The target is the hydrogenase maturation peptidase HycI from an unclassified Candidatus Omnitrophota bacterium, and the sequence used may be one domain of it. The binder is a 125-residue nanobody, numbered sequentially along its chain rather than by an antibody scheme.

Target sequence: MSNLLTAEIDDLLKPAAALTVIICVGNTLRSDDGVGPYIASYLSNSKLLAVIDAGYNPENFIGEAAGLKPGRIVIIDAADFGGKAGEVKVINEGDIPGASLSTHAIPLKVIYHILKEDTASEIKFIGIQPKEVRHGECLSPEVRAAADKIITKIKKEFTDA

Starting nanobody: QVQLVETGGGLVQAGGSLRLSCAASGRTVNVHLMAWFRQAPGTEREFVALILRKGKTFYADSVKGRFVISRDNDKNMAYLQMNSLKSEDTAIYYCGALGREKNRGRPSGPYAFYWGQGTQVTVSS

Co-folded model of the target and the binder:
């Protein structure tokens, strides 16, 4: 079971034939909800990778993402799918939470729908199971460990050298 | 250059209804979606309802079944029918729109999110 989830995640964090856009979503003032921006802060663009730190307003970056004409868009956010803290999962469209963890953000399910209408890109969600999302600026150890593995994988796989 | 104007707010008894309207003016903007948010004193602004150009709707769980969003694309209008109002629905209601500028009729700019000034809805018990 974990190997299949790891292989699917691994595939999304490797270069594809066309540009991959990674949209990192979250709120750094809400504990583990800051995992997306944390990941974005350690990554740089490369030939086949563009990273967008969307914060808690991903609607503001739909145009940028679509304009890059990527083959694939990967959205990374904290998501409560009933897993263990720090568990990483590809989230199917039907399982995308209807509400954002932030009360004034447009729900990610809506963002997914807009991207599907506006692009020819493959759209995928990677959810990271939070431990806590109350006020606070630090990631829990479990979520930070998951984030660091994702960062390391992306850096290794998207190095132009 | 997009201006959103909300109307229809006011005071209503619990169990009553109100209909909010939002007019998006901005002849150079292609409006992809229109939405309603609300903010009560001492709270953060929260999502209420949203409607895409092709009519697909989304609602917050707290209003589902009681509120109905609709739009008139030709007039760039959105409407929020609020039924079975409760005291916890008291808030300033803001219209929002996601759109992009048009140059000579063609969409040419990045998407931007635009906010209205808000309209007060007060539900008395």
């Amino acid at each position: 079971m974990s190997n299949l989830l790891t292989a699917e995640i691994d595939d999304l964090l490797k270069p594809a034939a066309a540009l991959t856009v990674i949209i990192c979503v979250g709120n750094t003032l809400r504990s583990d909800d800051g995992v997306g921006p944390y990941i974005a802060s350690y990554l740089s663009n490369s030939k086949l990778l563009a990273v967008i730190d969307a914060g808690y307003n991903p609607e503001n970056f739909i145009g940028e993402a679509a304009g890059l004409k990527p083959g694939r868009i990967v959205i990374i956010d904290a998501a409560d799918f009933g897993g263990k803290a720090g568990e990483v999962k590809v989230i199917n469209e039907g399982d995308i939470p209807g509400a954002s963890l932030s009360t004034h953000a447009i729900p990610l399910k809506v963002i997914y729908h807009i991207l599907k209408e506006d692009t020819a890109s493959e759209i995928k969600f990677i959810g990271i199971q939070p431990k806590e999302v109350r006020h606070g600026e630090c990631l829990s150890p479990e979520v930070r460990a998951a984030a660091d593995k994702i960062i390391t994988k992306i850096k290794k796989e998207f190095t132009d050298a | 250059q997009v201006q959103l104007v909300e109307t229809g707010g006011g005071l209503v008894q619990a169990g009553g209804s109100l209909r909010l309207s939002c007019a998006a003016s901005g002849r150079t903007v292609n409006v992809h979606l229109m939405a309603w948010f609300r903010q009560a004193p001492g709270t953060e602004r929260e999502f209420v309802a949203l409607i895409l150009r092709k009519g697909k709707t989304f609602y917050a769980d707290s209003v589902k079944g009681r509120f109905v969003i609709s739009r008139d694309n030709d007039k760039n209008m959105a409407y929020l029918q609020m039924n079975s109002l409760k005291s916890e629905d008291t808030a300033i209601y803001y219209c929002g729109a996601l759109g992009r500028e048009k140059n000579r009729g063609r969409p040419s700019g990045p998407y931007a999110f635009y906010w209205g000034q808000g309209t007060q809805v007060t539900v008395s018990s």

The site combines a target loop, including T103 to P107, with helical stretches around E59 to A66 and K109 to D118. Its side chains range from hydrophobic (I62, I106, V110, I114) to acidic (E59, E117, D118). All structures and binding effects here are computed, and confirming them would take experiments. Each round changes the parent sequence, meaning the best design so far, and is judged against it.

In round 1, H32K, G109Y and F113L in the binder produce tighter predicted binding than the starting sequence. In CDR1, K32 keeps the histidine's contact with target I114 and adds a salt bridge to D118, as suits a long, positive side chain. In CDR3, L113 retains target I106 and also reaches E59, which binder L98 now meets too. Position 109 has no steady contact before or after, and binder Y111 loses its hold on target G63 and its hydrogen bond to D118. The salt bridge may contribute, but no change is isolated. All three are carried forward.

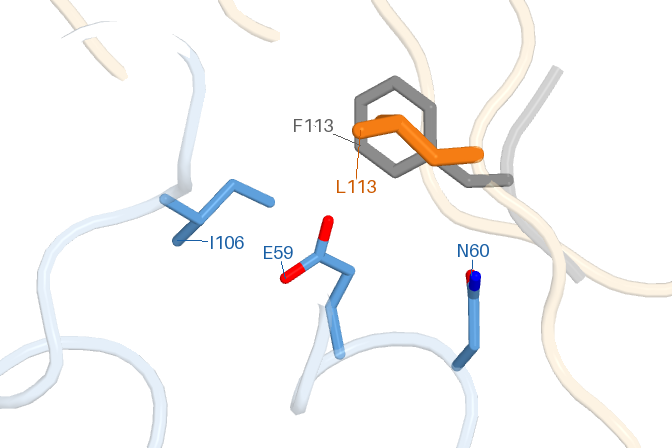
F113L near target E59, N60 and I106, with the old side chain gray, the new one orange and target residues blue. Throughout, dashed lines are the polar contacts of just the one model drawn; the discussion ignores those that don't recur across predictions.

In round 2, the binder with L50P, L52Q and L113I is predicted to underperform the parent sequence. In CDR2, P50 still meets target V110, but Q52 only grazes H113 and E117, where leucine rested against H113 and I114. Binder I113 keeps target I106 and loses E59. The framework also gives up contacts with target T103 and H104. Losing hydrophobic cover over I114 is one plausible cost, and the changes are dropped.

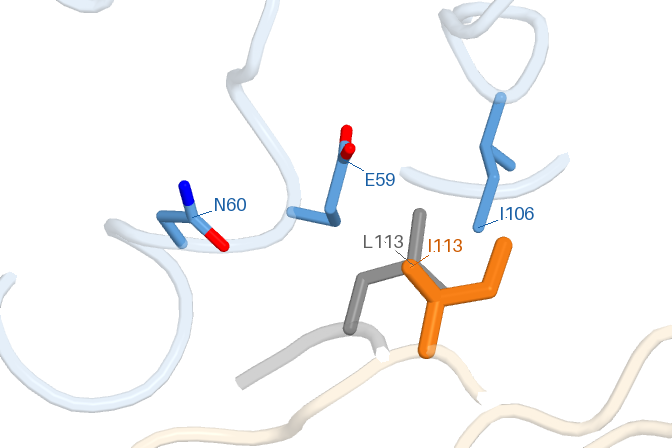
L113I beside target E59, N60 and I106.

Round 3 tries L50F, Y109F and L113E, and predicted binding is impaired. The larger F50 adds target P107 to its V110 contact, while binder position 109 remains without a partner. E113 loses both target E59 and I106, perhaps because a carboxylate suits neither an acidic neighbor nor a hydrophobic one. The nanobody settles differently, bringing its L52 and K54 against target E117. The parent sequence stays.

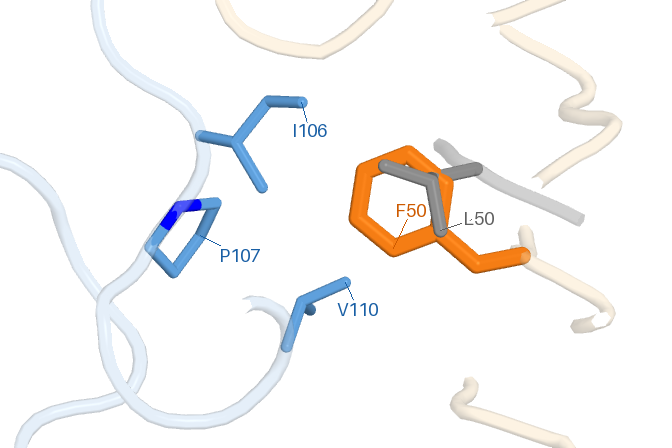
L50F with target I106, P107 and V110.

Round 4 logs P110E, and predicted affinity for the target is about maintained. Neither proline nor glutamate at this CDR3 position makes a steady target contact, which fits the lack of a clear effect. The change is not adopted here.

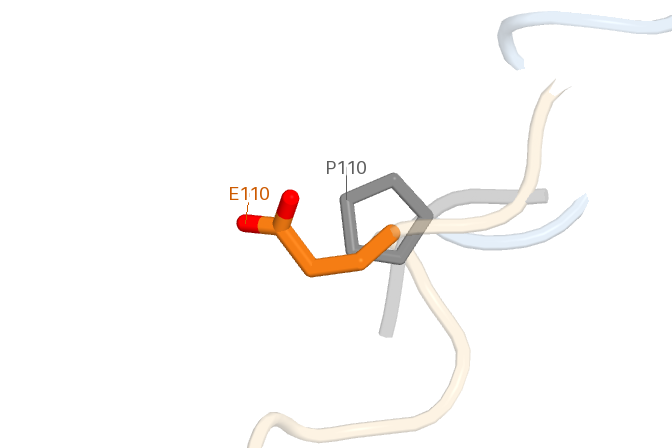
P110E, with no target residue close enough to draw.

In round 5, L50I, L52D and L98K produce far looser predicted binding. In the parent sequence, these leucines touch target V110, H113 with I114, and E59, respectively. The variant cannot be placed reliably, so its contacts are unknown. Putting two charges into a largely hydrophobic surface may be costly, even though lysine could in principle pair with E59. All three are discarded.

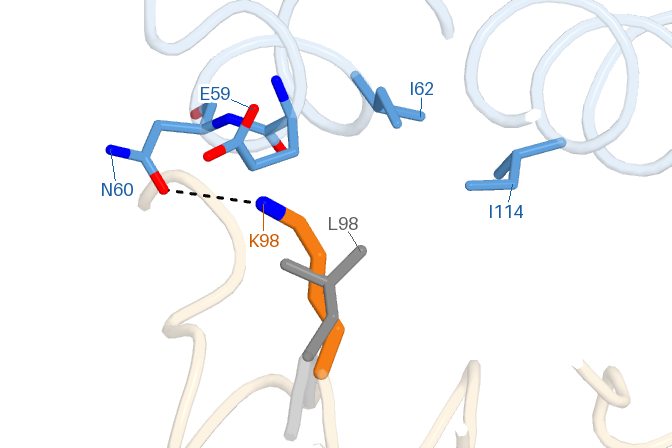
L98K and target E59, N60, I62 and I114.

In round 6, the binder with F58L is expected to underperform the parent sequence. The CDR2 phenylalanine spans target K109, V110 and H113, whereas leucine leaves all three for G98 and P107. Binder K56 also loses target H113, and binder R45 loses its backbone hydrogen bond to T103. As a single change, this suggests that the broad ring covers the helix in a way the smaller leucine cannot. F58 stays.

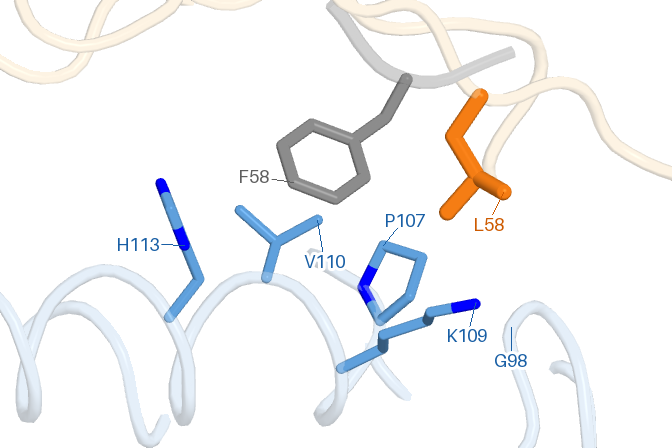
F58L among target G98, P107, K109, V110 and H113.

Round 7 makes L113H, and the variant is impaired in predicted binding. The histidine keeps target E59 and gains a hydrogen bond to N60, but lets go of I106. Binder L50 picks up I106, while binder L33 loses it and the contacts from L98 to target E59 and R45 to target T103 disappear. The new hydrogen bond apparently does not repay the lost packing, so leucine is retained.

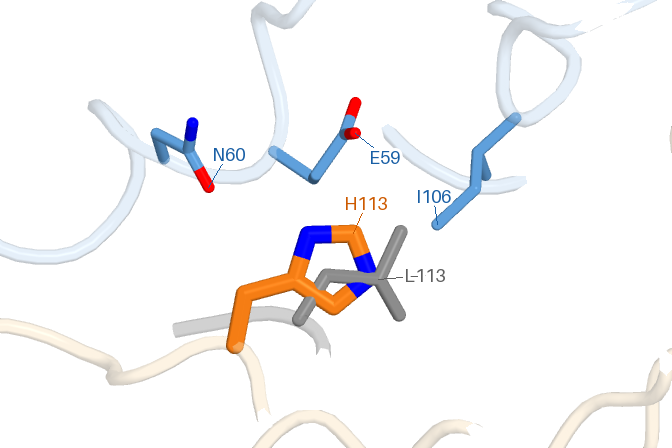
L113H next to target E59, N60 and I106.

Round 8 logs L50R, L98M and Y111R, with predicted affinity greatly worsened. Beforehand, binder L50 lies against target V110, L98 meets E59, and Y111 lightly brushes E59, N60, G63 and D118. No dependable arrangement emerges for the variant. An arginine facing hydrophobic V110 is a reasonable suspect, but the three effects cannot be separated, and none of the changes is kept.

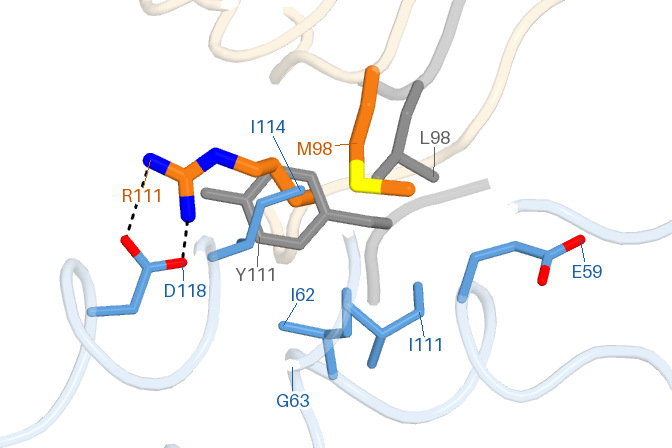
L98M and Y111R with target E59, I62, G63, I114 and D118.

In round 9, K56Q produces roughly equivalent predicted binding. The CDR2 lysine rests on target H113, while glutamine only skims it, and binder R45 loses its backbone hydrogen bond to target T103. Neither contact seems decisive here. The parent sequence keeps its lysine.

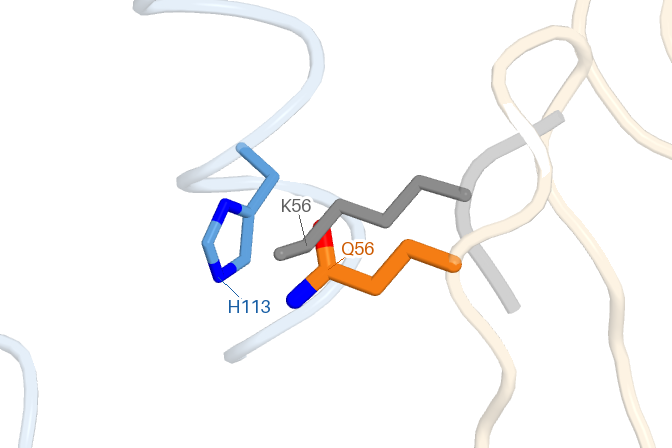
K56Q beside target H113.

In round 10, the binder with K32R, L50D and L98Y falls short of the parent sequence in the prediction. R32 forms salt bridges with target E117 and D118 but leaves I114. D50 abandons target V110 to hydrogen-bond with H113, and Y98 extends from E59 to I62 and I114. The whole binder repositions, losing contacts from its L33 to target I106 and from its framework to T103 and H104. The added polar pairings may not offset that rearrangement, and the set is dropped.

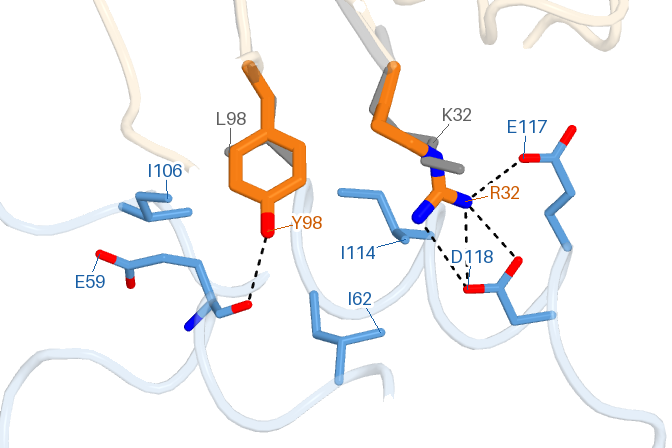
L98Y and K32R near target E59, I62, I114, E117 and D118, with the old binder laid onto the new pose.

Round 11 combines F58K, L98K and L113V, and predicted binding is severely impaired. The replaced residues cover target K109, V110 and H113 (F58), E59 (L98), and E59 with I106 (L113). The modelled complex is too uncertain to read new contacts from. Losing the ring at 58 probably hurts, given round 6, and a lysine there could also repel target K109. The parent sequence stands.

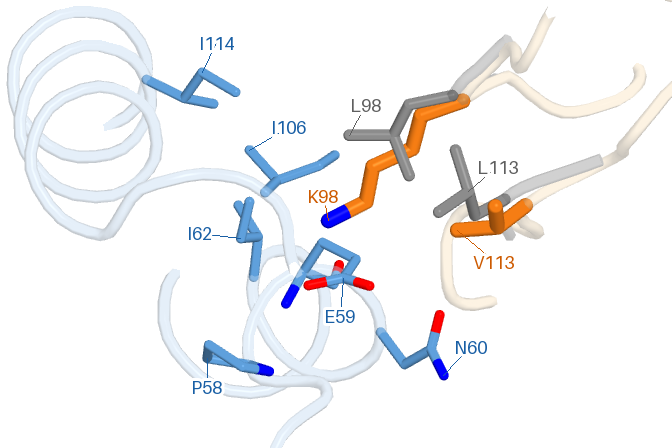
L98K and L113V near target E59, N60, I62, I106 and I114, with the variant laid onto the earlier design's pose.

Round 12 logs L33A, P107D and S108G, and predicted affinity is improved. In CDR1, the small A33 gives up leucine's contact with target I106, which binder L50 and L98 take over. In CDR3, positions 107 and 108 previously had no steady partner. Now D107 forms a salt bridge with target K69, and G108 sits lightly against G63, E64 and G67. Binder F37 loses target H104. The new charge pair, repacking around I106 or a more flexible loop could each help. All three changes enter the parent sequence.

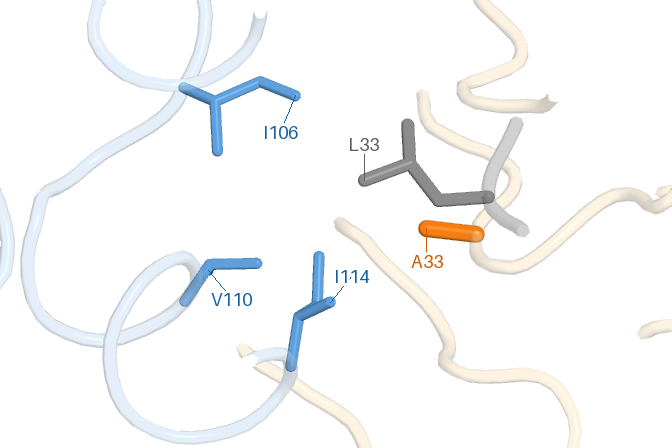
L33A with target I106, V110 and I114.

In round 13, L50Y, L52N and D107E produce looser predicted binding. Y50 keeps target V110 but trades I106 for I114, and N52 moves from I114 to E117. Binder E107 makes no steady contact, so the K69 salt bridge is lost even though the charge is conserved. That may reflect side-chain length or movement caused by the CDR2 changes. None is carried forward.

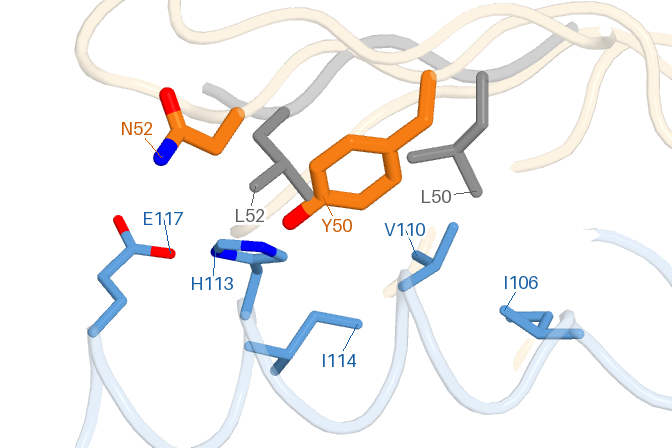
L50Y and L52N near target I106, V110, H113, I114 and E117.

In round 14, the binder with L98M, Y109Q and Y111P is predicted to underperform the parent sequence by a wide margin. M98 keeps target E59 but exchanges I106 for I62 and I114, and Q109 loses the tyrosine's faint contact with G63. Binder Y111 had lain against target I62 and hydrogen-bonded to D118, whereas proline, with no hydroxyl to offer, touches only G63. The binder also moves on the target. Losing that tyrosine is a plausible part of the cost, and the set is rejected.

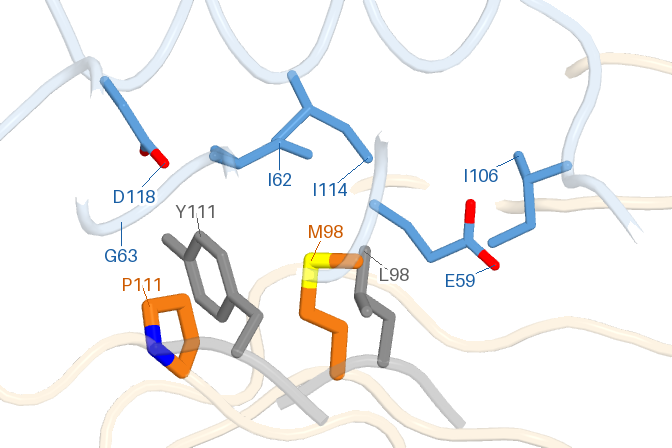
L98M and Y111P among target E59, I62, G63, I106, I114 and D118.

Round 15 returns to P110E, and predicted binding is greatly improved. The residue itself does little at the interface: proline grazes target N60, and glutamate grazes G63. Its neighbor, binder Y109, now settles against target G63 and A66 and hydrogen-bonds to D118. Removing proline may free the loop to seat that tyrosine. Since the same change was about neutral in round 4, the benefit appears to depend on the round 12 changes. P110E joins the parent sequence.

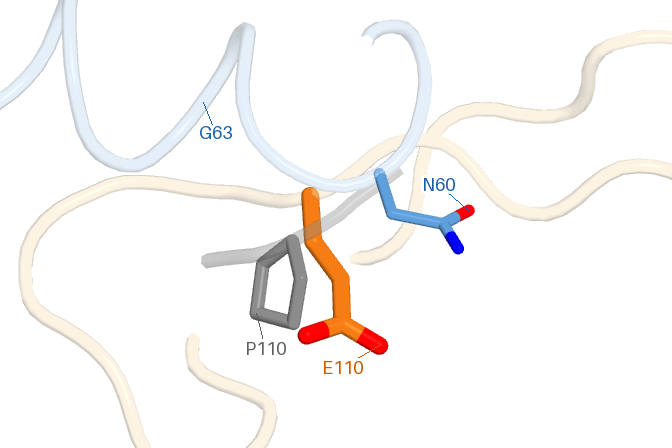
P110E near target N60 and G63.

Round 16 logs V31I, with predicted affinity worsened. Neither side chain at this CDR1 position touches the target steadily, yet binder Y109 loses target A66 and its hydrogen bond to D118. The effect looks indirect, and the contacts do not show how it arises. Valine stays.

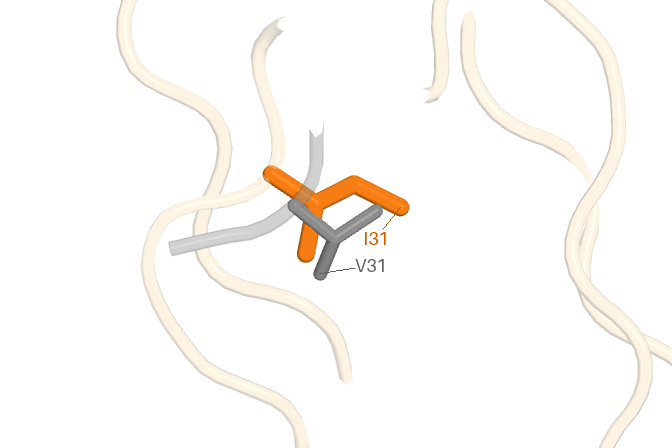
V31I, with no target residue within drawing range.

In round 17, V31I, E101I and K102D produce about equivalent predicted binding. None of these positions has a steady target contact before or after, although binder L98 loses target I106. The two CDR3 changes may offset the cost of V31I, but the contacts do not explain how. The parent sequence is unchanged.

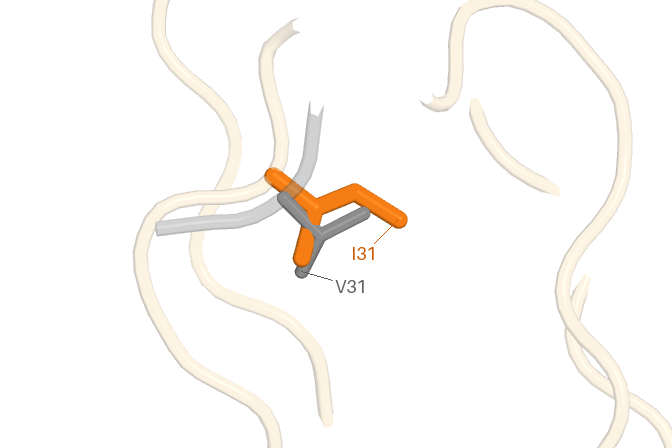
V31I, with no target residue near enough to appear.

The best design overall comes from round 15 and carries H32K, L33A, P107D, S108G, G109Y, P110E and F113L. It is predicted to bind far better than the starting nanobody, with a confidently modelled interface.

Final sequence: QVQLVETGGGLVQAGGSLRLSCAASGRTVNVKAMAWFRQAPGTEREFVALILRKGKTFYADSVKGRFVISRDNDKNMAYLQMNSLKSEDTAIYYCGALGREKNRGRDGYEYALYWGQGTQVTVSS

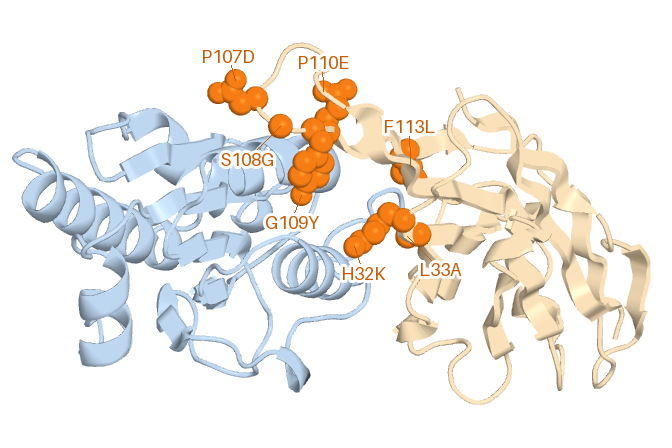
The final complex, with the target pale blue, the binder pale orange and side chains that differ from the start as orange spheres.

The predictions favor hydrophobic cover over target I106, V110 and I114, supplied by binder leucines 50, 52, 98 and 113. They also favor an aromatic ring at binder 58 across target K109, V110 and H113. Single changes support F58 over leucine and L113 over histidine. Every variant replacing L50, L52 or L98 is predicted to bind worse, though each carries several changes. Alongside this patch, the nanobody framework holds the target loop, with R45 hydrogen-bonding backbone to backbone with H104 and F47 resting on P107.

At the acidic edge, the favored design has a lysine at binder 32 that pairs with target E117 and D118. Its tyrosines at 109 and 111 both hydrogen-bond to D118, with the first covering target G63 and A66 and the second I62 and I114. The predictions prefer glutamate to proline at binder 110 once A33, D107 and G108 are present, probably because of how CDR3 sits. They weigh against putting charges on the hydrophobic patch, trading its packing for an extra polar contact, and assuming that a position away from the target is free to change.